# Editing an antibody against the ribonuclease P protein

The target was the protein component of ribonuclease P from Actinomycetota, part of the enzyme that trims precursor tRNAs. Its binding site spanned helices, strands and loops, mixing hydrophobic side chains with lysines and arginines.

Nothing was tested at the bench: all structures and binding effects were computed predictions.

Target: MIDRCTLKSDFASISQGKRLNGRILWMMFAPDPNISNPRFAFAFNRKIGNAVYRNLLRRRVKSCLNDENMNIRTGRYLIGSRRNARSITYSQICDDMSLLLARAENV

Starting antibody Fv: VH: EVQLLESGPGLVKPSQTLSLTCTVSGGSVSSSDYLWSWIRQHPGKGLEWIGYIDHSGSTDYNPSLKSRVAMSVDTSKNQFSLTLSSVTAADTAVYYCARLKNTPLKDTIWGQGTLVTVSS VL: DIQMTQSPSSLSASVGDRVTIACRASQSIYGFLNWYQQKPGKAPKLLIYAASKLQSGVPSRFSGSGSGTDFTLTISSVRPEDFATYFCQQVTPETSTFGQGTKVDIK

Predicted starting complex, target first:
């Protein structure tokens, strides 16, 4: 179960969080054991593609996160792309998310 | 006490490669808690971020410099380094190395800066 | 690229005055903003991180506010040692950009 970041306090926490880099994605993570579900937001800008592509990328990352095998520590997350992701497969996105989530456990 | 010290030639000829090293004492470049950065300041002007490197060697570069810049970490010498290729007079600046804590980006420690002049 | 625009470029103030410096981002940087003070011949010194958080050892007369694109550094009562140039820096995970600086002269 994942929720969306919507509150000013969510983004304030993210701004104080840890910066983690994957191969394709970057992630800001702010741990918070006091919330029920992990909360996510996305910072996909126009440099990575048009609105259709940005929405696709967002859906793909959400689909990865809903995989029963993902271990998602409670807290607040901001996900962005390090590069133009036009040629990147769903499998590559999920591998990168898994790497980032594993690194988040050490924060 | 953590200290950062820039080293490298103060004078570089146009078209050559500028190489700088930041030596870290009292701390470790291998720590996942920090980002390591190069920043420069042109004479009489503002600051320009060059890039970040983390403990794993992962880098982010200023897009305006990306084609000419490389950064690296040497854990055995506890150093991180900058190279900037094909320099011109526009690359004349004071070069700073810095450490930033990564939770959040705070507690900055800067080197004293080293002037690099690009002149024939 | 995210542009950071500071205003004013310079100002003069008397001891005890309230000084405000503005910084505007060309797109949302959430709260990923740092403020620095630089005195001649010295490296910059961090004052404010995460837009509004006071760095350890910095006097409480310094404060930061804002989120998204519009940010303000405030010195509530200027002291003689506050003569310096002030820079904002966006620190989003993809890139970093400094504002052009604001020189504060003490009358």

Residues are numbered sequentially along each chain, not by an antibody scheme. Each candidate was made from, and compared with, the best design so far, called the reference.

## VL phenylalanine 32 to threonine

VL Phe32, in CDR-L1, lay against target Ile14, Ser15, Met28 and Leu78. Threonine was predicted to be very harmful. The complex could not be modelled reliably, but a short polar side chain probably suited this greasy patch poorly.

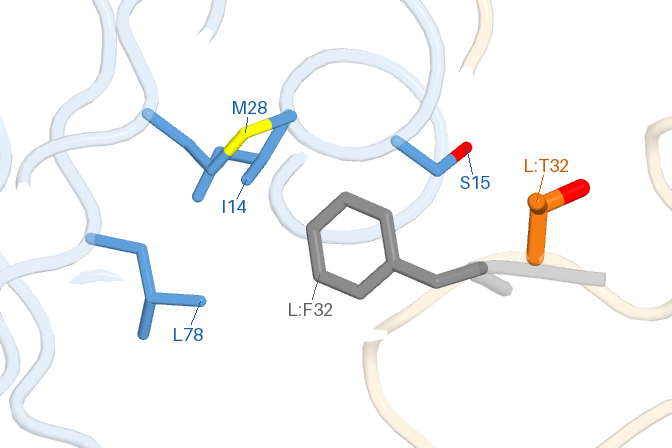
VL phenylalanine 32 (gray) to threonine (orange), with target Ile14, Ser15, Met28 and Leu78 in blue. In every panel, a dashed line is a polar contact in that particular model; the description keeps to bonds found in a majority of the models.

## VL phenylalanine 32 to valine

Valine offered the same patch a small hydrocarbon in place of the ring. The predicted effect was strongly negative. Again no dependable binding geometry emerged, suggesting that hydrophobicity alone was insufficient.

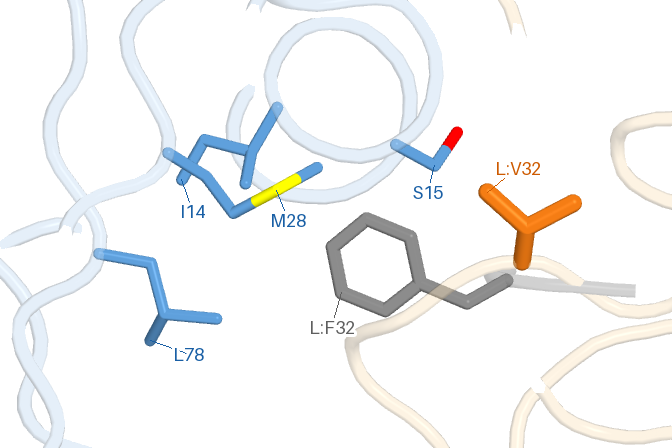
VL phenylalanine 32 to valine, beside target Ile14, Ser15, Met28 and Leu78.

## VL phenylalanine 32 to methionine

Methionine replaced the same ring with a long, flexible chain. It was predicted to strengthen binding greatly, and this candidate became the reference.

VL Met32 touched only target Ser15 and Met28, and some contacts elsewhere disappeared, so the contacts alone did not explain the gain. Perhaps methionine reached farther than threonine or valine while fitting more easily than a rigid ring.

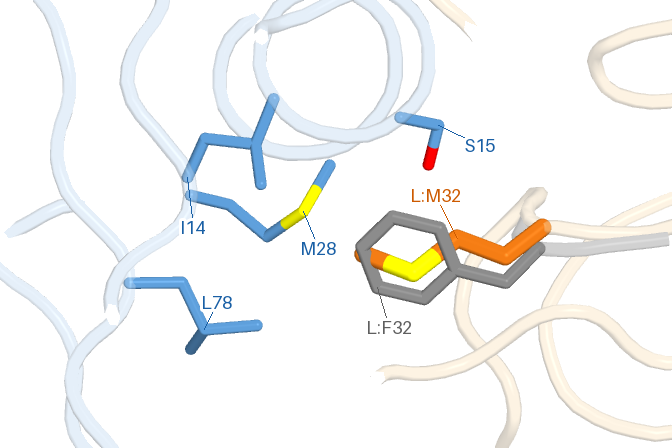
VL phenylalanine 32 to methionine, beside target Ile14, Ser15, Met28 and Leu78.

## VH aspartate 60 to asparagine and threonine 103 to tryptophan

VH Asp60, in CDR-H2, formed a salt bridge with target Arg82, while VH Thr103, in CDR-H3, grazed target Gln16, Gly17 and Lys18. The pair of edits was predicted to be highly damaging.

Asparagine hydrogen-bonded to target Asn21. Tryptophan bonded to the target's Gln16 backbone and covered its Gly17, Lys18, Pro31 and Val107. The lost charge or the added bulk may have outweighed these contacts.

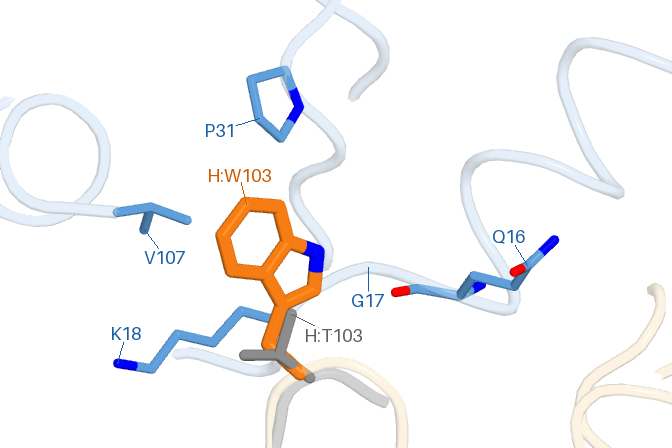
VH threonine 103 to tryptophan, with target Gln16, Gly17, Lys18, Pro31 and Val107.

## VH asparagine 102 to methionine and proline 104 to isoleucine

In CDR-H3, VH Asn102 rested on target Lys18 and Arg19, hydrogen-bonding to the latter's backbone, and VH Pro104 touched target Gln16. Together, the edits were predicted to weaken binding sharply. With no trustworthy model of the complex, the cause remained unclear.

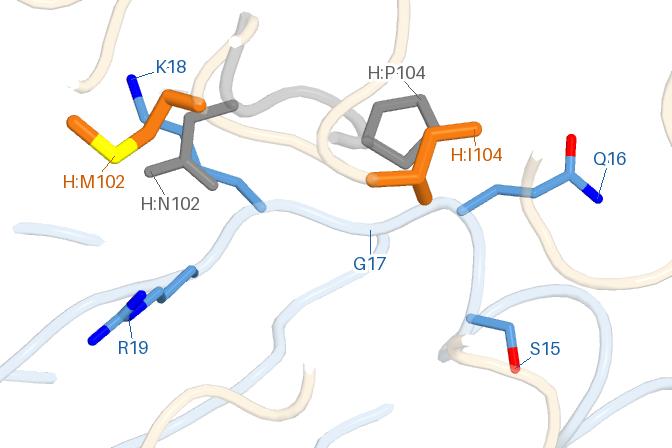
VH asparagine 102 to methionine and proline 104 to isoleucine, along target Ser15 through Arg19.

## VL glutamate 94 to proline

VL Glu94, in CDR-L3, leaned on and hydrogen-bonded to target Trp26 and formed a salt bridge with target Lys47. Proline was predicted to be beneficial and joined VL Met32 in the reference.

It kept only the Trp26 packing. Elsewhere, VH Ser58 gained a hydrogen bond to target Asn21, while VL Gly31 lost one to target Ser15. Stiffening the loop beside VL Pro93 plausibly mattered more than glutamate's polar contacts.

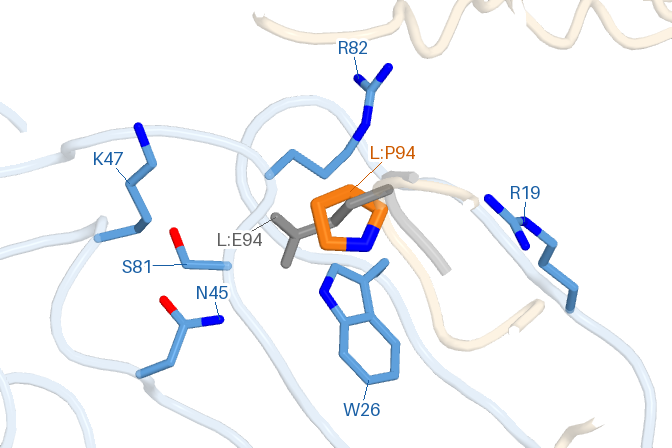
VL glutamate 94 to proline, near target Arg19, Trp26, Lys47 and Arg82.

## VH threonine 59 to arginine and VL proline 93 to lysine

The VH Thr59 backbone hydrogen-bonded to target Arg82, and VL Pro93 nestled against target Arg19, Trp26 and Met28. This combination was predicted to be severely deleterious. The antibody could not be placed with confidence; adding positive charges near target arginines may have caused repulsion.

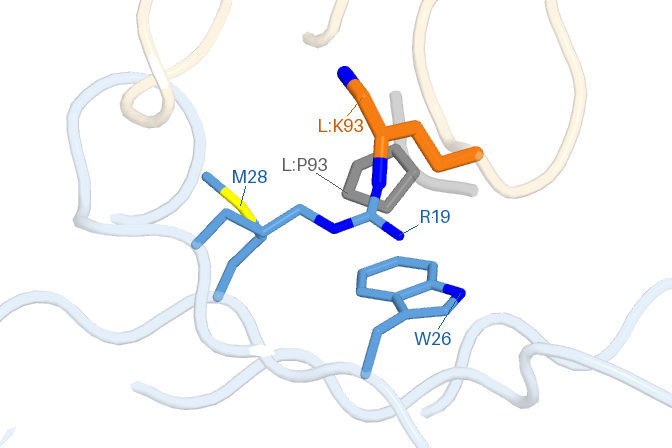
VL proline 93 to lysine, with target Arg19, Trp26 and Met28.

## VL alanine 50 to proline

VL Ala50, in CDR-L2, only brushed target Ser15 and Gln16. The predicted effect of proline was negative. It packed against Ser15, but hydrogen bonds shifted elsewhere, with VH Asp60 losing its bond to target Asn21. The constrained backbone may have nudged neighboring loops.

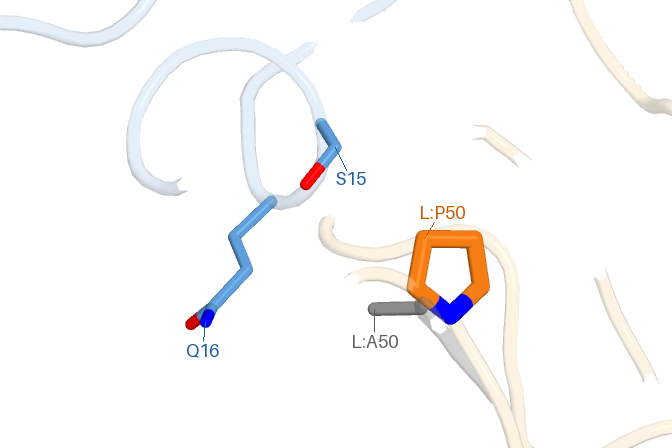
VL alanine 50 to proline, beside target Ser15 and Gln16.

## VH serine 32 to glycine and asparagine 102 to serine

VH Ser32, in CDR-H1, hydrogen-bonded through its backbone to target Lys18, and VH Asn102 held target Lys18 and Arg19. Shrinking both was predicted to be very harmful.

Glycine made no lasting contact, serine scarcely reached the target, and VH Asp60 lost a salt bridge with target Arg19. Either edit could have loosened the hold on this strand.

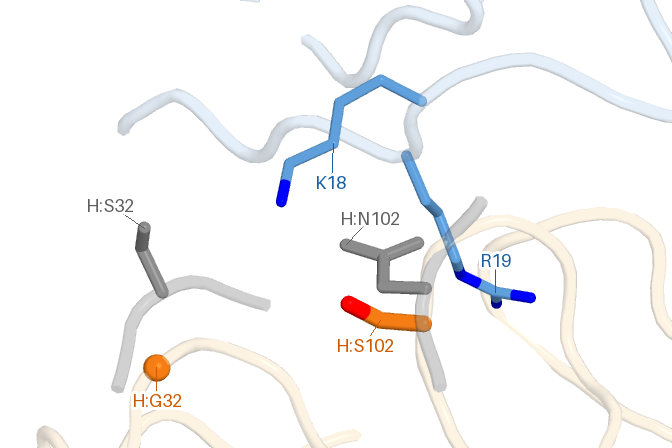
VH serine 32 to glycine and asparagine 102 to serine, with target Lys18 and Arg19.

## VH serine 58 to lysine

VH Ser58, in CDR-H2, hydrogen-bonded to target Asn21 and Arg82. Lysine was predicted to weaken binding. It touched both without those bonds, and VH Asp60 lost its links to target Arg19 and Asn21. A long cation probably fitted badly among the target's arginines.

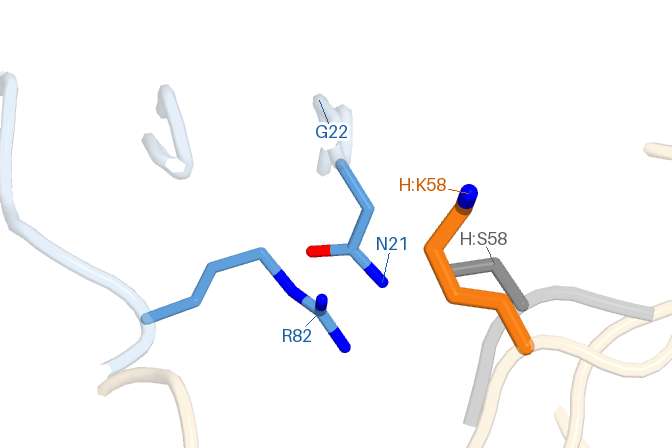
VH serine 58 to lysine, near target Asn21, Gly22 and Arg82.

## VL proline 93 to threonine

This candidate changed only VL Pro93, whose ring met target Arg19, Trp26 and Met28. Threonine was predicted to be highly damaging. It made only glancing contacts, and VH Tyr52 and Asp60 parted from target Arg19, suggesting that proline helped seat both chains.

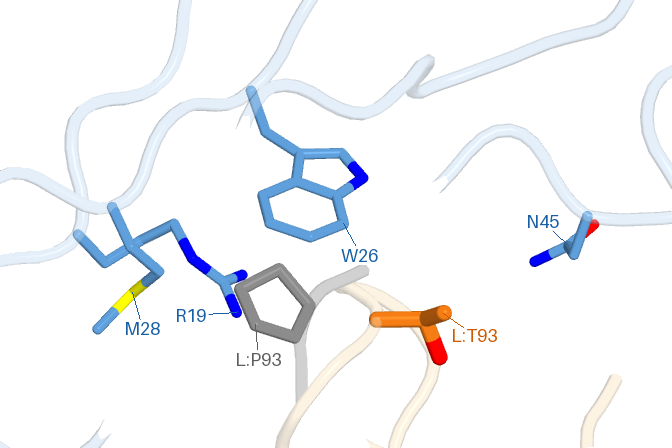
VL proline 93 to threonine, with target Arg19, Trp26, Met28 and Asn45.

## VL proline 93 to glycine

Glycine removed the side chain facing those same residues. The predicted effect was strongly negative. Glycine merely skimmed target Arg19 and Trp26, and VH contacts rearranged. As with threonine, the likely cost was losing both proline's packing and its rigidity.

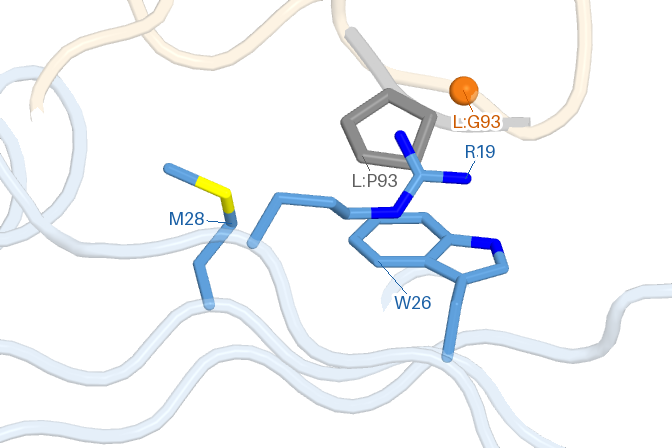
VL proline 93 to glycine, with target Arg19, Trp26 and Met28.

## VH asparagine 102 to isoleucine and VL proline 94 to glutamate

VH Asn102 engaged target Lys18 and Arg19, while VL Pro94 sat on target Trp26. Replacing the first and reverting the second was predicted to weaken binding greatly.

Isoleucine touched Arg19 without the hydrogen bond, and glutamate hardly engaged the target. The earlier single edit at VL position 94 suggested that the reversion explained at least part of the loss.

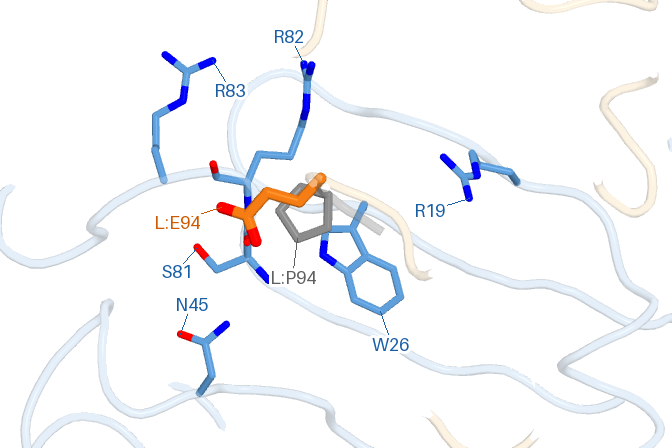
VL proline 94 to glutamate, near target Arg19, Trp26, Asn45 and Arg82.

## VH proline 104 to alanine and leucine 105 to glutamine

VH Pro104 rested on target Gln16, and VH Leu105 made faint contact with target Arg19. The edits were predicted to be advantageous, and both entered the reference.

Alanine kept the Gln16 contact, and glutamine hydrogen-bonded to Arg19. Backbone-to-backbone bonds now joined VH Ala104 to target Gly17 and VH Asn102 to target Arg19. VH Asp33 regained a salt bridge with target Lys18, although VH Asp60 lost its bridge to Arg19. Removing proline frees a backbone NH, which may have helped the loop pair with the target, but neither edit was tried alone.

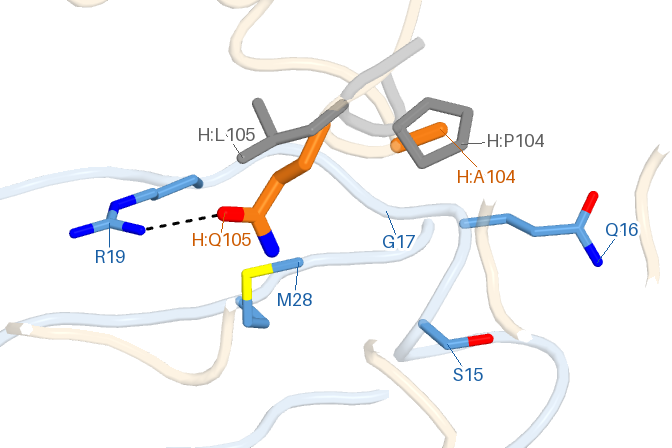
VH proline 104 to alanine and leucine 105 to glutamine, with target Gln16, Gly17 and Arg19.

## VH glutamine 105 to aspartate

The new VH Gln105 hydrogen-bonded to target Arg19. Aspartate was predicted to be severely deleterious. Despite its complementary charge, it found no stable partner, and the bond between VH Ala104 and target Gly17 vanished. It may have been too short, leaving its charge unpaired.

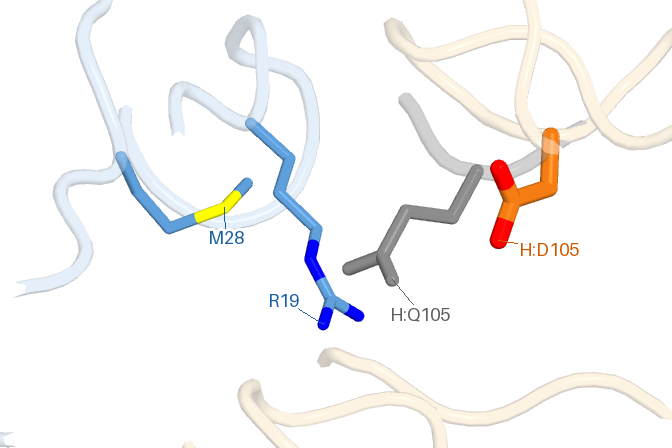
VH glutamine 105 to aspartate, beside target Arg19 and Met28.

## VH alanine 104 to glycine and threonine 108 to isoleucine

VH Ala104 touched target Gln16 and paired with the Gly17 backbone; VH Thr108 had no persistent target contact. The edits were predicted to be neutral, and the reference stood.

Glycine bonded to the backbones of both target residues, while isoleucine stayed unengaged. Backbone pairing seemed more important here than alanine's methyl group.

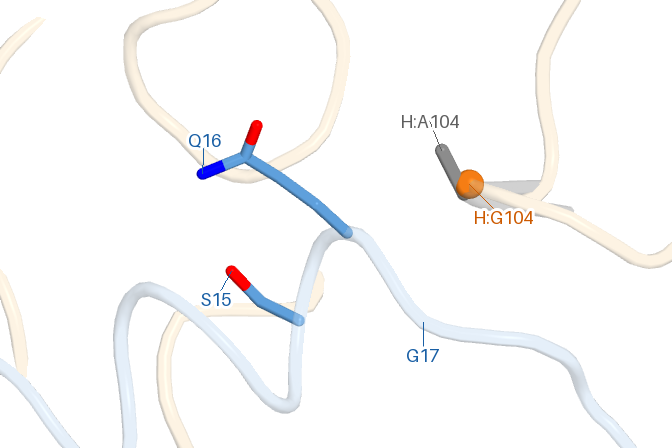
VH alanine 104 to glycine, along target Ser15, Gln16 and Gly17.

## VL lysine 53 to aspartate

VL Lys53, in CDR-L2, lay against target Gln16. The charge reversal was predicted to be tolerated, changing little, and was not kept. Aspartate hydrogen-bonded to Gln16, whose uncharged amide presumably accommodated either neighbor.

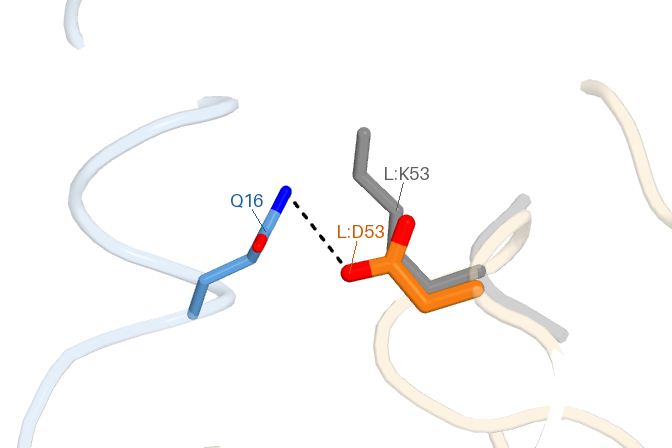
VL lysine 53 to aspartate, beside target Gln16.

## The final design

The best design carried VL phenylalanine 32 to methionine, VL glutamate 94 to proline, VH proline 104 to alanine and VH leucine 105 to glutamine. It was predicted to bind far better than the start, with a confidently modelled interface.

Final sequences: VH: EVQLLESGPGLVKPSQTLSLTCTVSGGSVSSSDYLWSWIRQHPGKGLEWIGYIDHSGSTDYNPSLKSRVAMSVDTSKNQFSLTLSSVTAADTAVYYCARLKNTAQKDTIWGQGTLVTVSS VL: DIQMTQSPSSLSASVGDRVTIACRASQSIYGMLNWYQQKPGKAPKLLIYAASKLQSGVPSRFSGSGSGTDFTLTISSVRPEDFATYFCQQVTPPTSTFGQGTKVDIK

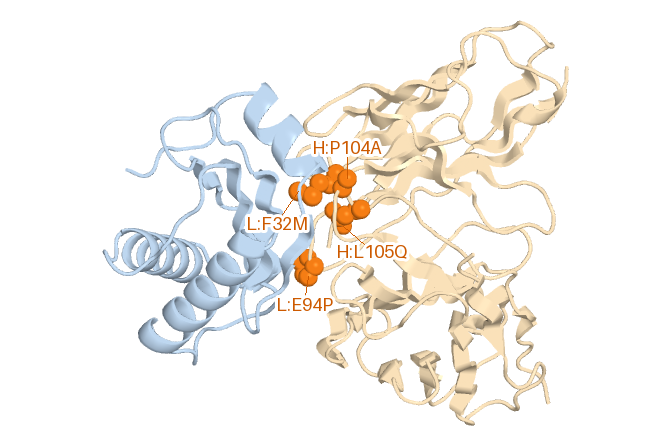
The final complex, with the target pale blue, the binder pale orange and the changed side chains as orange spheres.

## What this target wants from a binder

On VL, the predictions favored well-fitted nonpolar side chains: flexible methionine at 32 against target Ser15 and Met28, and prolines at 93 and 94 around target Trp26. VL Tyr30 covered target Phe11, Ala43 and Leu78, though it was never varied.

On VH, they favored polar contacts along target Gly17 through Arg19: a small residue with a free backbone NH at 104, together with glutamine at 105. Asparagine at 102 looked worth keeping, although it was only replaced alongside other edits. VH Asp33 and Asp60 paired with target Lys18 and Arg82, respectively, and small, polar VH Ser58 also bonded to Arg82.

The predictions argued against short branched residues at VL 32, proline at VL 50, replacing VL Pro93, and lysine at VH 58. Nor did they reward negative charge simply because the site was basic: aspartate at VH 105 fared poorly even with a target arginine nearby.